Q: What are the two sequences?

A: The target, a UPF0175 family protein from Chloroflexota: MLNRTPEELSRDLRLYAALMLFWLGKLSSGAAAEMAGVPRVMFLDLCDEYGIPVSQITPAELRAEVTG

The starting nanobody, numbered sequentially along its chain: DVQLVESGGGLVQPGGSLRLSCAASESISSSHSYAWYRQGPGEQRELVAVISSRGNTFYADSVKGRFTISRDNAKNMVYLLMSNLRPEDTAVYYCNRYIPGPWGQGTQVTVSS

Modelled complex:
């Protein structure tokens, strides 16, 4: 962790912030994905990886990919 | 405590293709995301491609449409297929988790005529 460049650390911290704010209900999944700099479907997969509940998102919302 | 070892690098001509491999010493967790990074001469290490636990992918703009990340959990492998290679793709390529843990040795890719 400490052996990262400032740019690498900033990217990592932005993802953690996005995950936390989504978990706390402060951001939608779309807004959190934008903060993290990843597509929404990727963000939701990361939520699952970190144990953050994704059941609050509908199937239609999940199918709406944010990148092509 | 997965150890990831990169291989498949080499010297290639511009426009060529190369497939990098990332071998895990233990089973790749199906619940984890993996990524390829690269560091060119005198440059910062940059994210190249990500593959999620469910197979969704994300690419840096500089490689989108040319590179393909994939995973084979049964073989404990993550791959990077690089096509239409350019001199600016010259770098040491690293495989890691997303977000990364400790870095391995990497594998050198050199694109030169």
């Amino acid at each position: 962790m400490l052996n990262r460049t400032p740019e690498e650390l900033s990217r990592d911290l932005r993802l953690y912030a996005a995950l936390m704010l989504f978990w706390l209900g402060k951001l939608s999944s779309g807004a959190a994905a934008e903060m993290a700099g990843v597509p929404r479907v990727m963000f939701l997969d990361l939520c699952d990886e970190y144990g953050i509940p994704v059941s609050q998102i509908t199937p239609a919302e999940l199918r709406a990919e944010v990148t092509g | 405590d997965v150890q990831l070892v990169e291989s498949g690098g080499g010297l290639v001509q511009p426009g060529g293709s190369l497939r990098l491999s990332c071998a895990a010493s233990e089973s790749i967790s199906s619940s984890h995301s993996y990524a390829w990074y690269r560091q060119g001469p005198g440059e910062q290490r940059e994210l190249v491609a990500v593959i999620s636990s469910r197979g969704n992918t994300f690419y840096a703009d500089s490689v989108k449409g040319r590179f393909t990340i994939s995973r084979d959990n049964a073989k404990n492998m993550v791959y990077l297929l690089m096509s239409n290679l350019r001199p600016e793709d010259t770098a040491v390529y690293y495989c890691n988790r997303y977000i990364p843990g400790p870095w391995g040795q990497g594998t050198q890719v050199t694109v030169s005529s």

Q: Where do they meet?

A: On a mostly helical site. The binder's CDR1 meets target E49, CDR2 covers P39, M42, D45 and D48, and CDR3 reaches R4, D12, L15, Y16 and L46. Every structure and binding outcome here comes from computation, not experiment.

Q: Would swapping the starting sequence for the S52A variant improve binding?

A: No, a setback is predicted. In CDR2, binder S52 rests against target M42 and D45 and hydrogen-bonds to D45. Alanine lacks that hydroxyl, which may be why no reliable pose emerges.

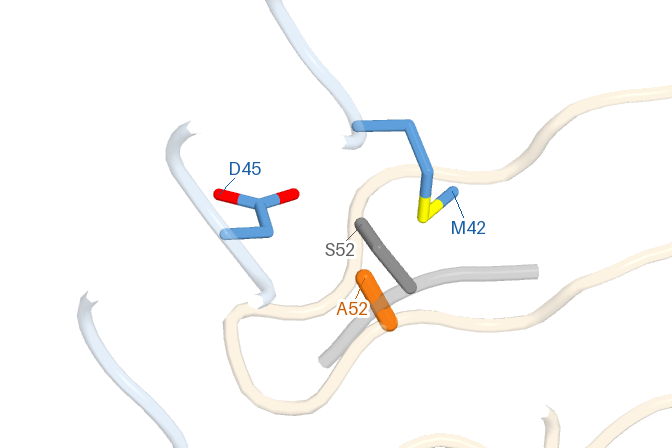
S52A beside target M42 and D45, with the old side chain gray, the new one orange and target residues blue. The close-ups each come from a single predicted structure, whose polar contacts are dashed; the description keeps to bonds found in a majority of the models.

Q: How does S52R with S53D fare against the parent sequence?

A: Far worse, by prediction, with no dependable pose. Arginine may crowd the serine's spot, and aspartate puts negative charge where binder S53 grazes target D45. Either could be responsible.

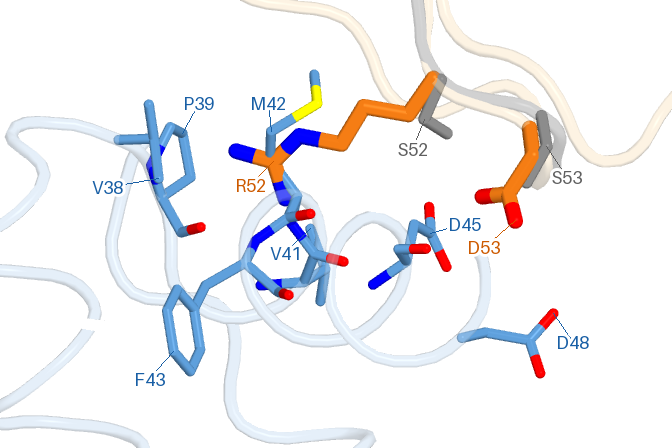
S52R and S53D laid onto the earlier pose, near target M42, D45 and D48.

Q: Is S52L an upgrade?

A: No, a predicted downgrade, with its placement uncertain. Leucine could suit target M42 but cannot hydrogen-bond to D45, suggesting that hydrophobic bulk cannot replace the hydroxyl.

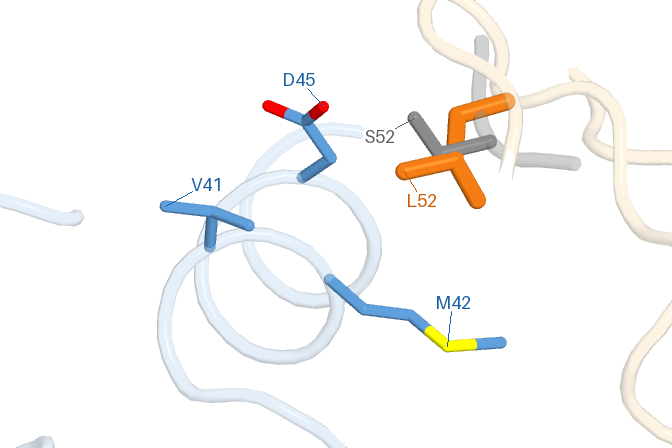
S52L near target V41, M42 and D45.

Q: Does F58G improve the fit?

A: No, predicted binding worsens, and the pose is unresolved. Binder F58, in CDR2, lies against target P39; glycine presumably leaves that nonpolar patch bare.

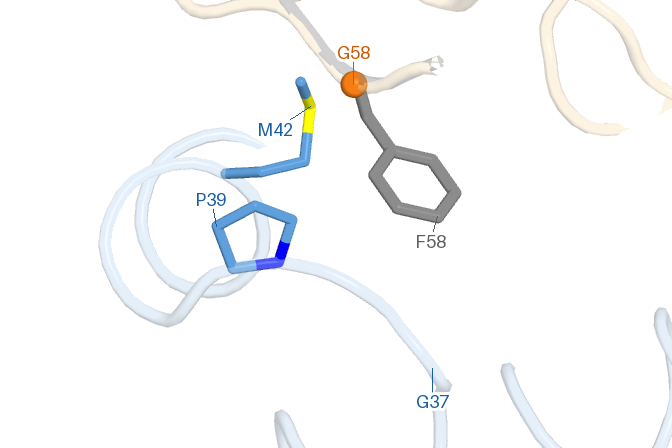
F58G near target G37, P39 and M42.

Q: Is the nanobody a worse binder after P100G?

A: No, it is expected to bind about the same. This CDR3 position hydrogen-bonds to target R4 through its backbone, which glycine preserves. Binder Y37 and Y98 gain contacts with target R11, without evident benefit. The starting sequence remains the parent.

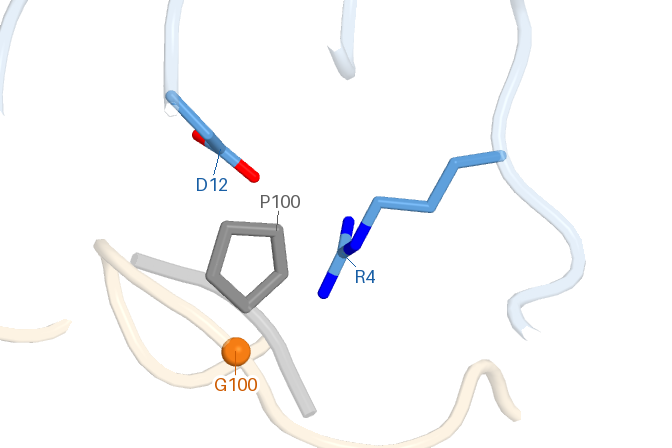
P100G near target R4 and D12.

Q: Would swapping to F58L with P100G help?

A: Yes, a predicted improvement, and both carry forward. Leucine lies against target M42 where phenylalanine touched P39, while G100 keeps the R4 bond. Binder L47, N56 and W103 gain contacts with target R11, M42 and N3, respectively. Since P100G alone was neutral, leucine's fit against methionine probably makes the difference.

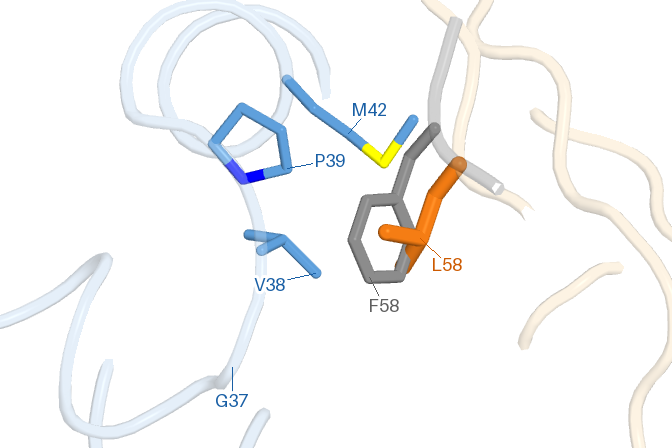
F58L near target V38, P39 and M42.

Q: How does I99R compare with this parent sequence?

A: About equally in the predictions, so it is not kept. In CDR3, arginine retains isoleucine's contacts with target D12, L15, Y16 and Y50 and adds hydrogen bonds to both tyrosines. The cost of burying a charge may offset them.

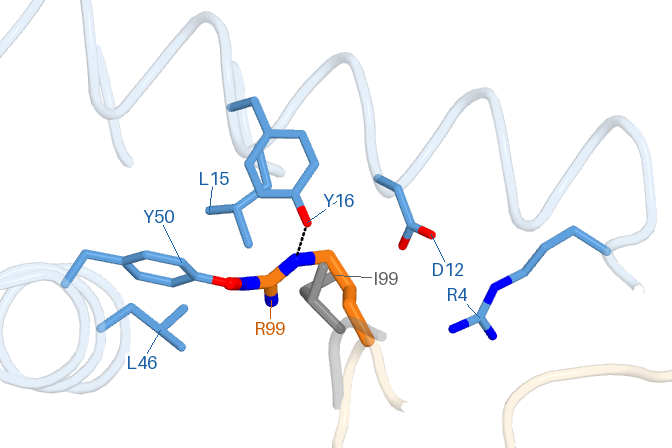
I99R among target D12, L15, Y16 and Y50.

Q: Is N56S an upgrade?

A: Yes, a predicted upgrade that joins the parent sequence. Binder N56, in CDR2, touches target V41 and M42 and hydrogen-bonds to D45. Serine keeps only M42 in this model, and binder G100 loses its R4 bond. The contacts don't explain the gain.

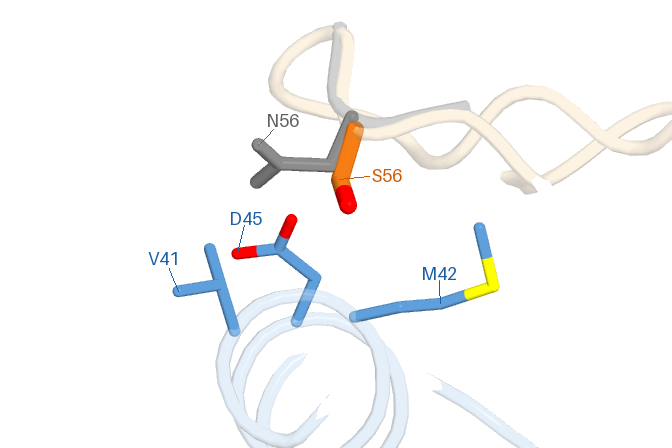
N56S beside target V41, M42 and D45.

Q: Does S56Y with R97K improve complementarity?

A: No, modelled binding worsens. Tyrosine trades target M42 for V41 and D45, and binder R54 gains a backbone hydrogen bond to D45. In CDR3, lysine loses R97's salt bridge to target E49, perhaps through shorter reach. Neither substitution is isolated.

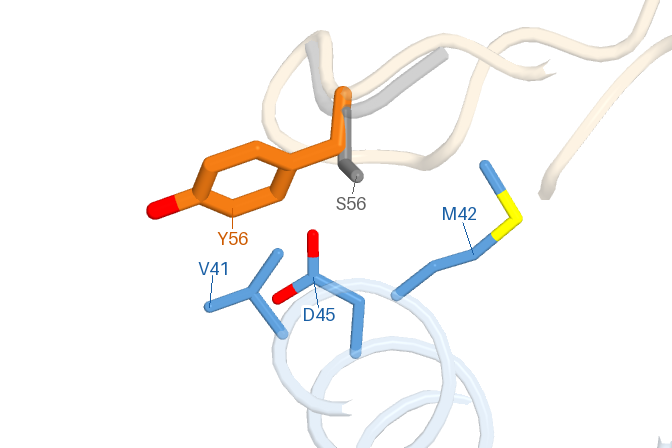
S56Y near target V41, M42 and D45.

Q: Is binding worse after L58W with G100E?

A: No, it is predicted to be about the same, so the parent stays. Tryptophan covers target P39 and M42, as leucine now does. Glutamate only brushes R4 and Y16, and binder H32 loses contact with target E49.

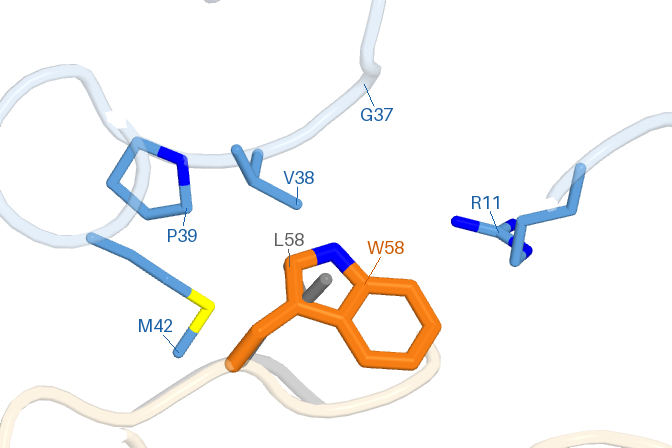
L58W near target V38, P39 and M42.

Q: Would swapping to S52Y with G100Q help?

A: No, a large predicted setback, with no trustworthy pose. Binder G100 hardly touches target R4, whereas S52 hydrogen-bonds to D45. Earlier losses at 52 make the bulky tyrosine the likelier cause.

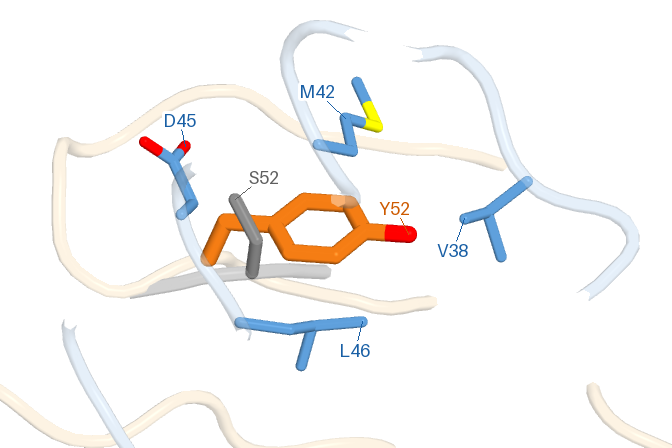
S52Y near target M42, D45 and L46.

Q: How does S56A with G100R fare?

A: Far worse in the predictions, and it cannot be placed reliably. Alanine removes a hydroxyl beside target M42 and D45, while arginine might repel target R4. Their effects cannot be separated.

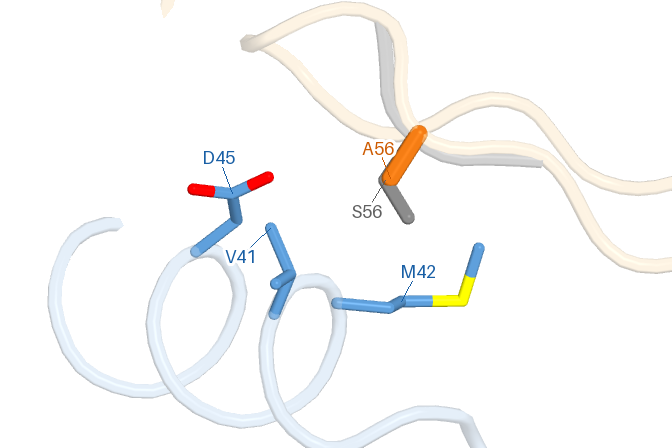
S56A laid onto the earlier pose, near target V41, M42 and D45.

Q: Is I99V an upgrade?

A: Yes, a computed upgrade, and it carries forward. Valine keeps target D12 and Y16 but gives up L15 and Y50. It may sit more comfortably, though the much longer arginine was tolerated, so simple crowding is an incomplete explanation.

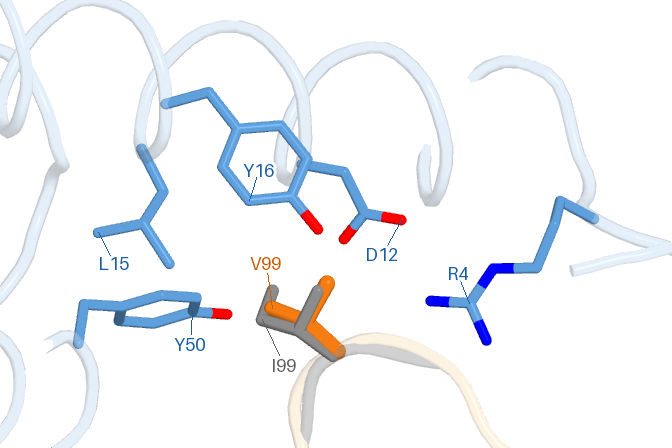
I99V among target D12, L15, Y16 and Y50.

Q: Does I28L improve the fit?

A: No, predicted binding is essentially unchanged. Neither side chain at this CDR1 position makes lasting contact with the target.

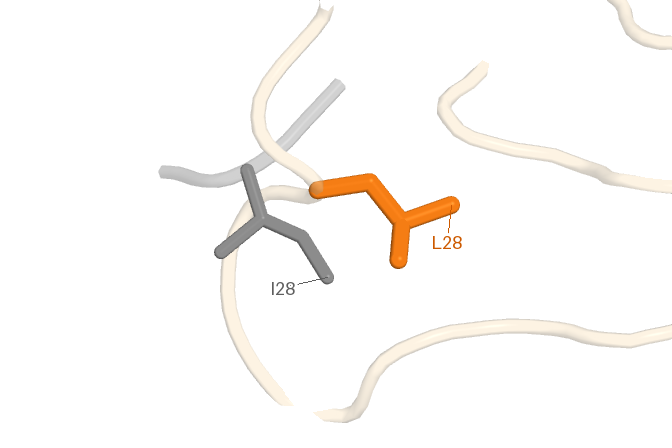
I28L, with no target residue close enough to draw.

Q: Is it a worse binder after S29D?

A: No, about the same is expected. This CDR1 position also stays off the target, though binder G100 regains its backbone bond to target R4. Neither I28L nor S29D is kept.

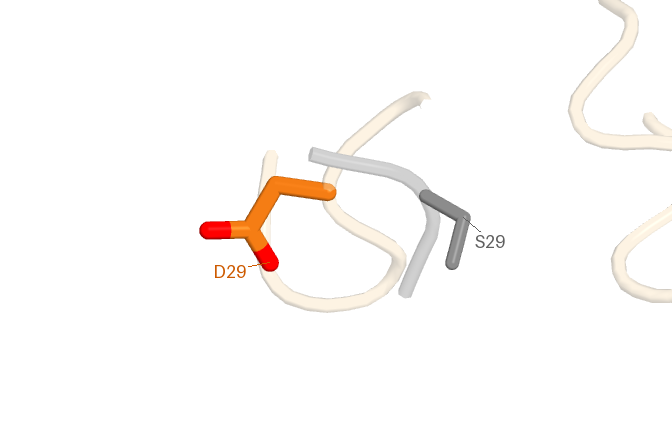
S29D, with no target residue near enough to show.

Q: Would swapping to H32K with S52R improve binding?

A: No, a major predicted setback, with no credible pose. Binder H32, in CDR1, rests on target E49, and S52 bonds to D45. Positive charges sound suitable for those acids, but both variants containing S52R fare badly, pointing toward that substitution without clearing H32K.

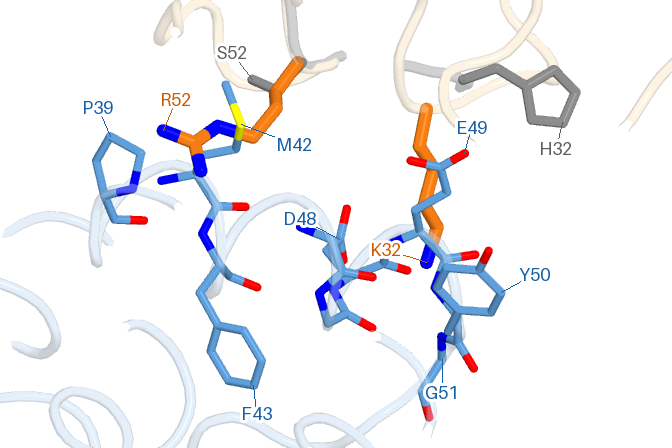
H32K and S52R laid onto the earlier pose, near target M42, D48 and E49.

Q: How does S56R fare?

A: Worse, by prediction. In the current parent, serine touches target M42 and hydrogen-bonds to D45. Arginine contacts V41, M42 and D45, forming a salt bridge with D45, and binder G100 bonds to target R4. Despite these additions, the position seems to prefer a small side chain.

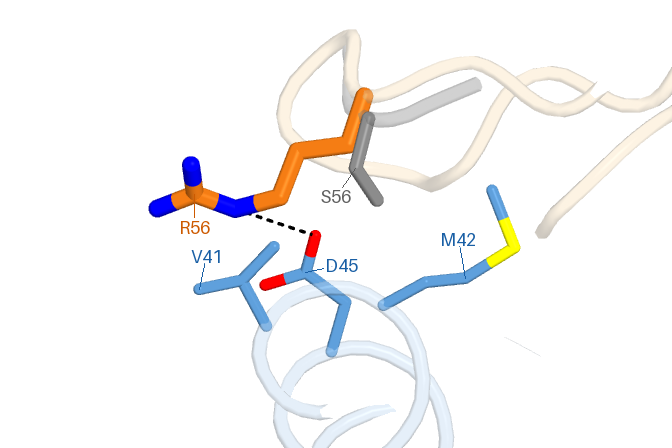
S56R beside target V41, M42 and D45.

Q: Is S31G with G100P an upgrade?

A: Yes, a predicted upgrade, and both are kept. CDR1 position 31 only skims target E49 before and after, but binder H32 switches from resting on E49 to hydrogen-bonding with it. The restored proline makes the backbone bond to target R4. Glycine may let CDR1 adjust and proline may steady CDR3, but neither is tested alone on this parent.

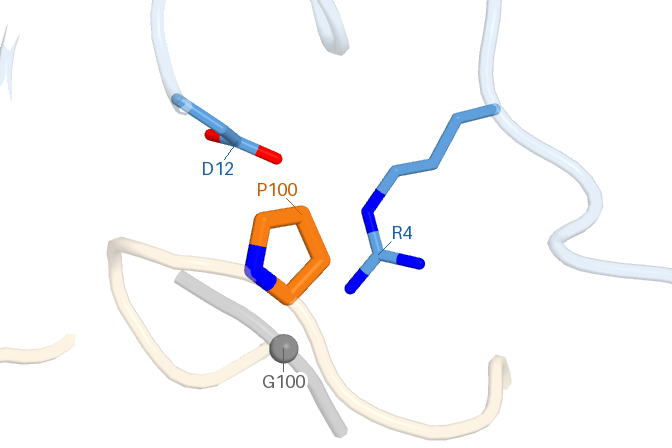
G100P near target R4 and D12.

Q: Does G31E improve complementarity?

A: No, predicted binding stays about level, so the parent is retained. Glutamate, like glycine, scarcely reaches target E49, suggesting that glycine's flexibility is not essential.

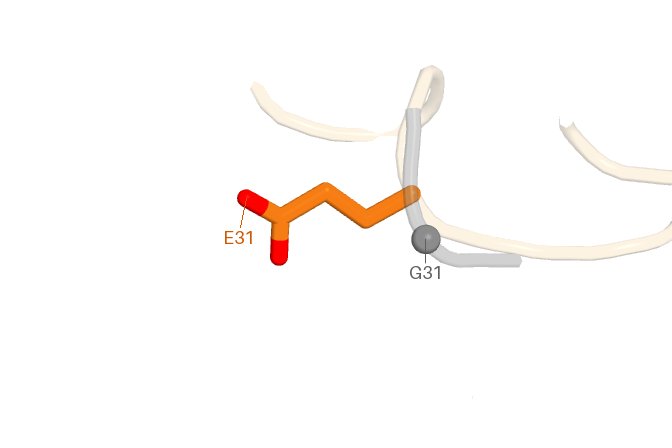
G31E, with no target residue close enough to draw.

Q: Which design comes out best?

A: The one carrying S31G, N56S, F58L and I99V, with proline back at 100. It is predicted to bind far better than the start, with moderate confidence in its modelled interface.

Its sequence: DVQLVESGGGLVQPGGSLRLSCAASESISSGHSYAWYRQGPGEQRELVAVISSRGSTLYADSVKGRFTISRDNAKNMVYLLMSNLRPEDTAVYYCNRYVPGPWGQGTQVTVSS

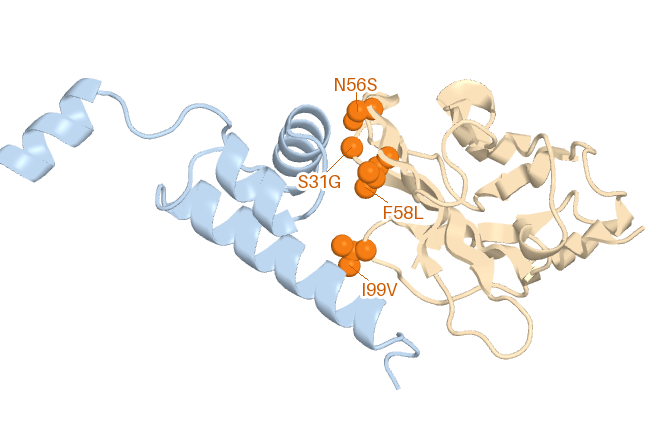
The final complex, with the target pale blue, the binder pale orange and side chains that differ from the start as orange spheres.

Q: What does this target want from a binder?

A: The predictions favor small hydroxyl side chains, binder S52 and S56, hydrogen-bonding to target D45. Around them, binder R54 and R97 form salt bridges with target D48 and E49, while H32 and S33 hydrogen-bond to E49.

They also favor nonpolar cover: binder V50 on target M42, L58 on P39 and M42, Y98 on R11, L15, V38 and L46, and a compact V99 against D12 and Y16. Binder P100 holds target R4 through its backbone, and framework R45, L47 and W103 engage target N3, E8 and R11, though these framework residues are never varied.

The predictions argue against replacing S52, putting long side chains at 56 or stripping 58 to glycine. The substitutions tried alone at 28, 29 and 31 offer little, and an added hydrogen bond or salt bridge does not guarantee better predicted binding.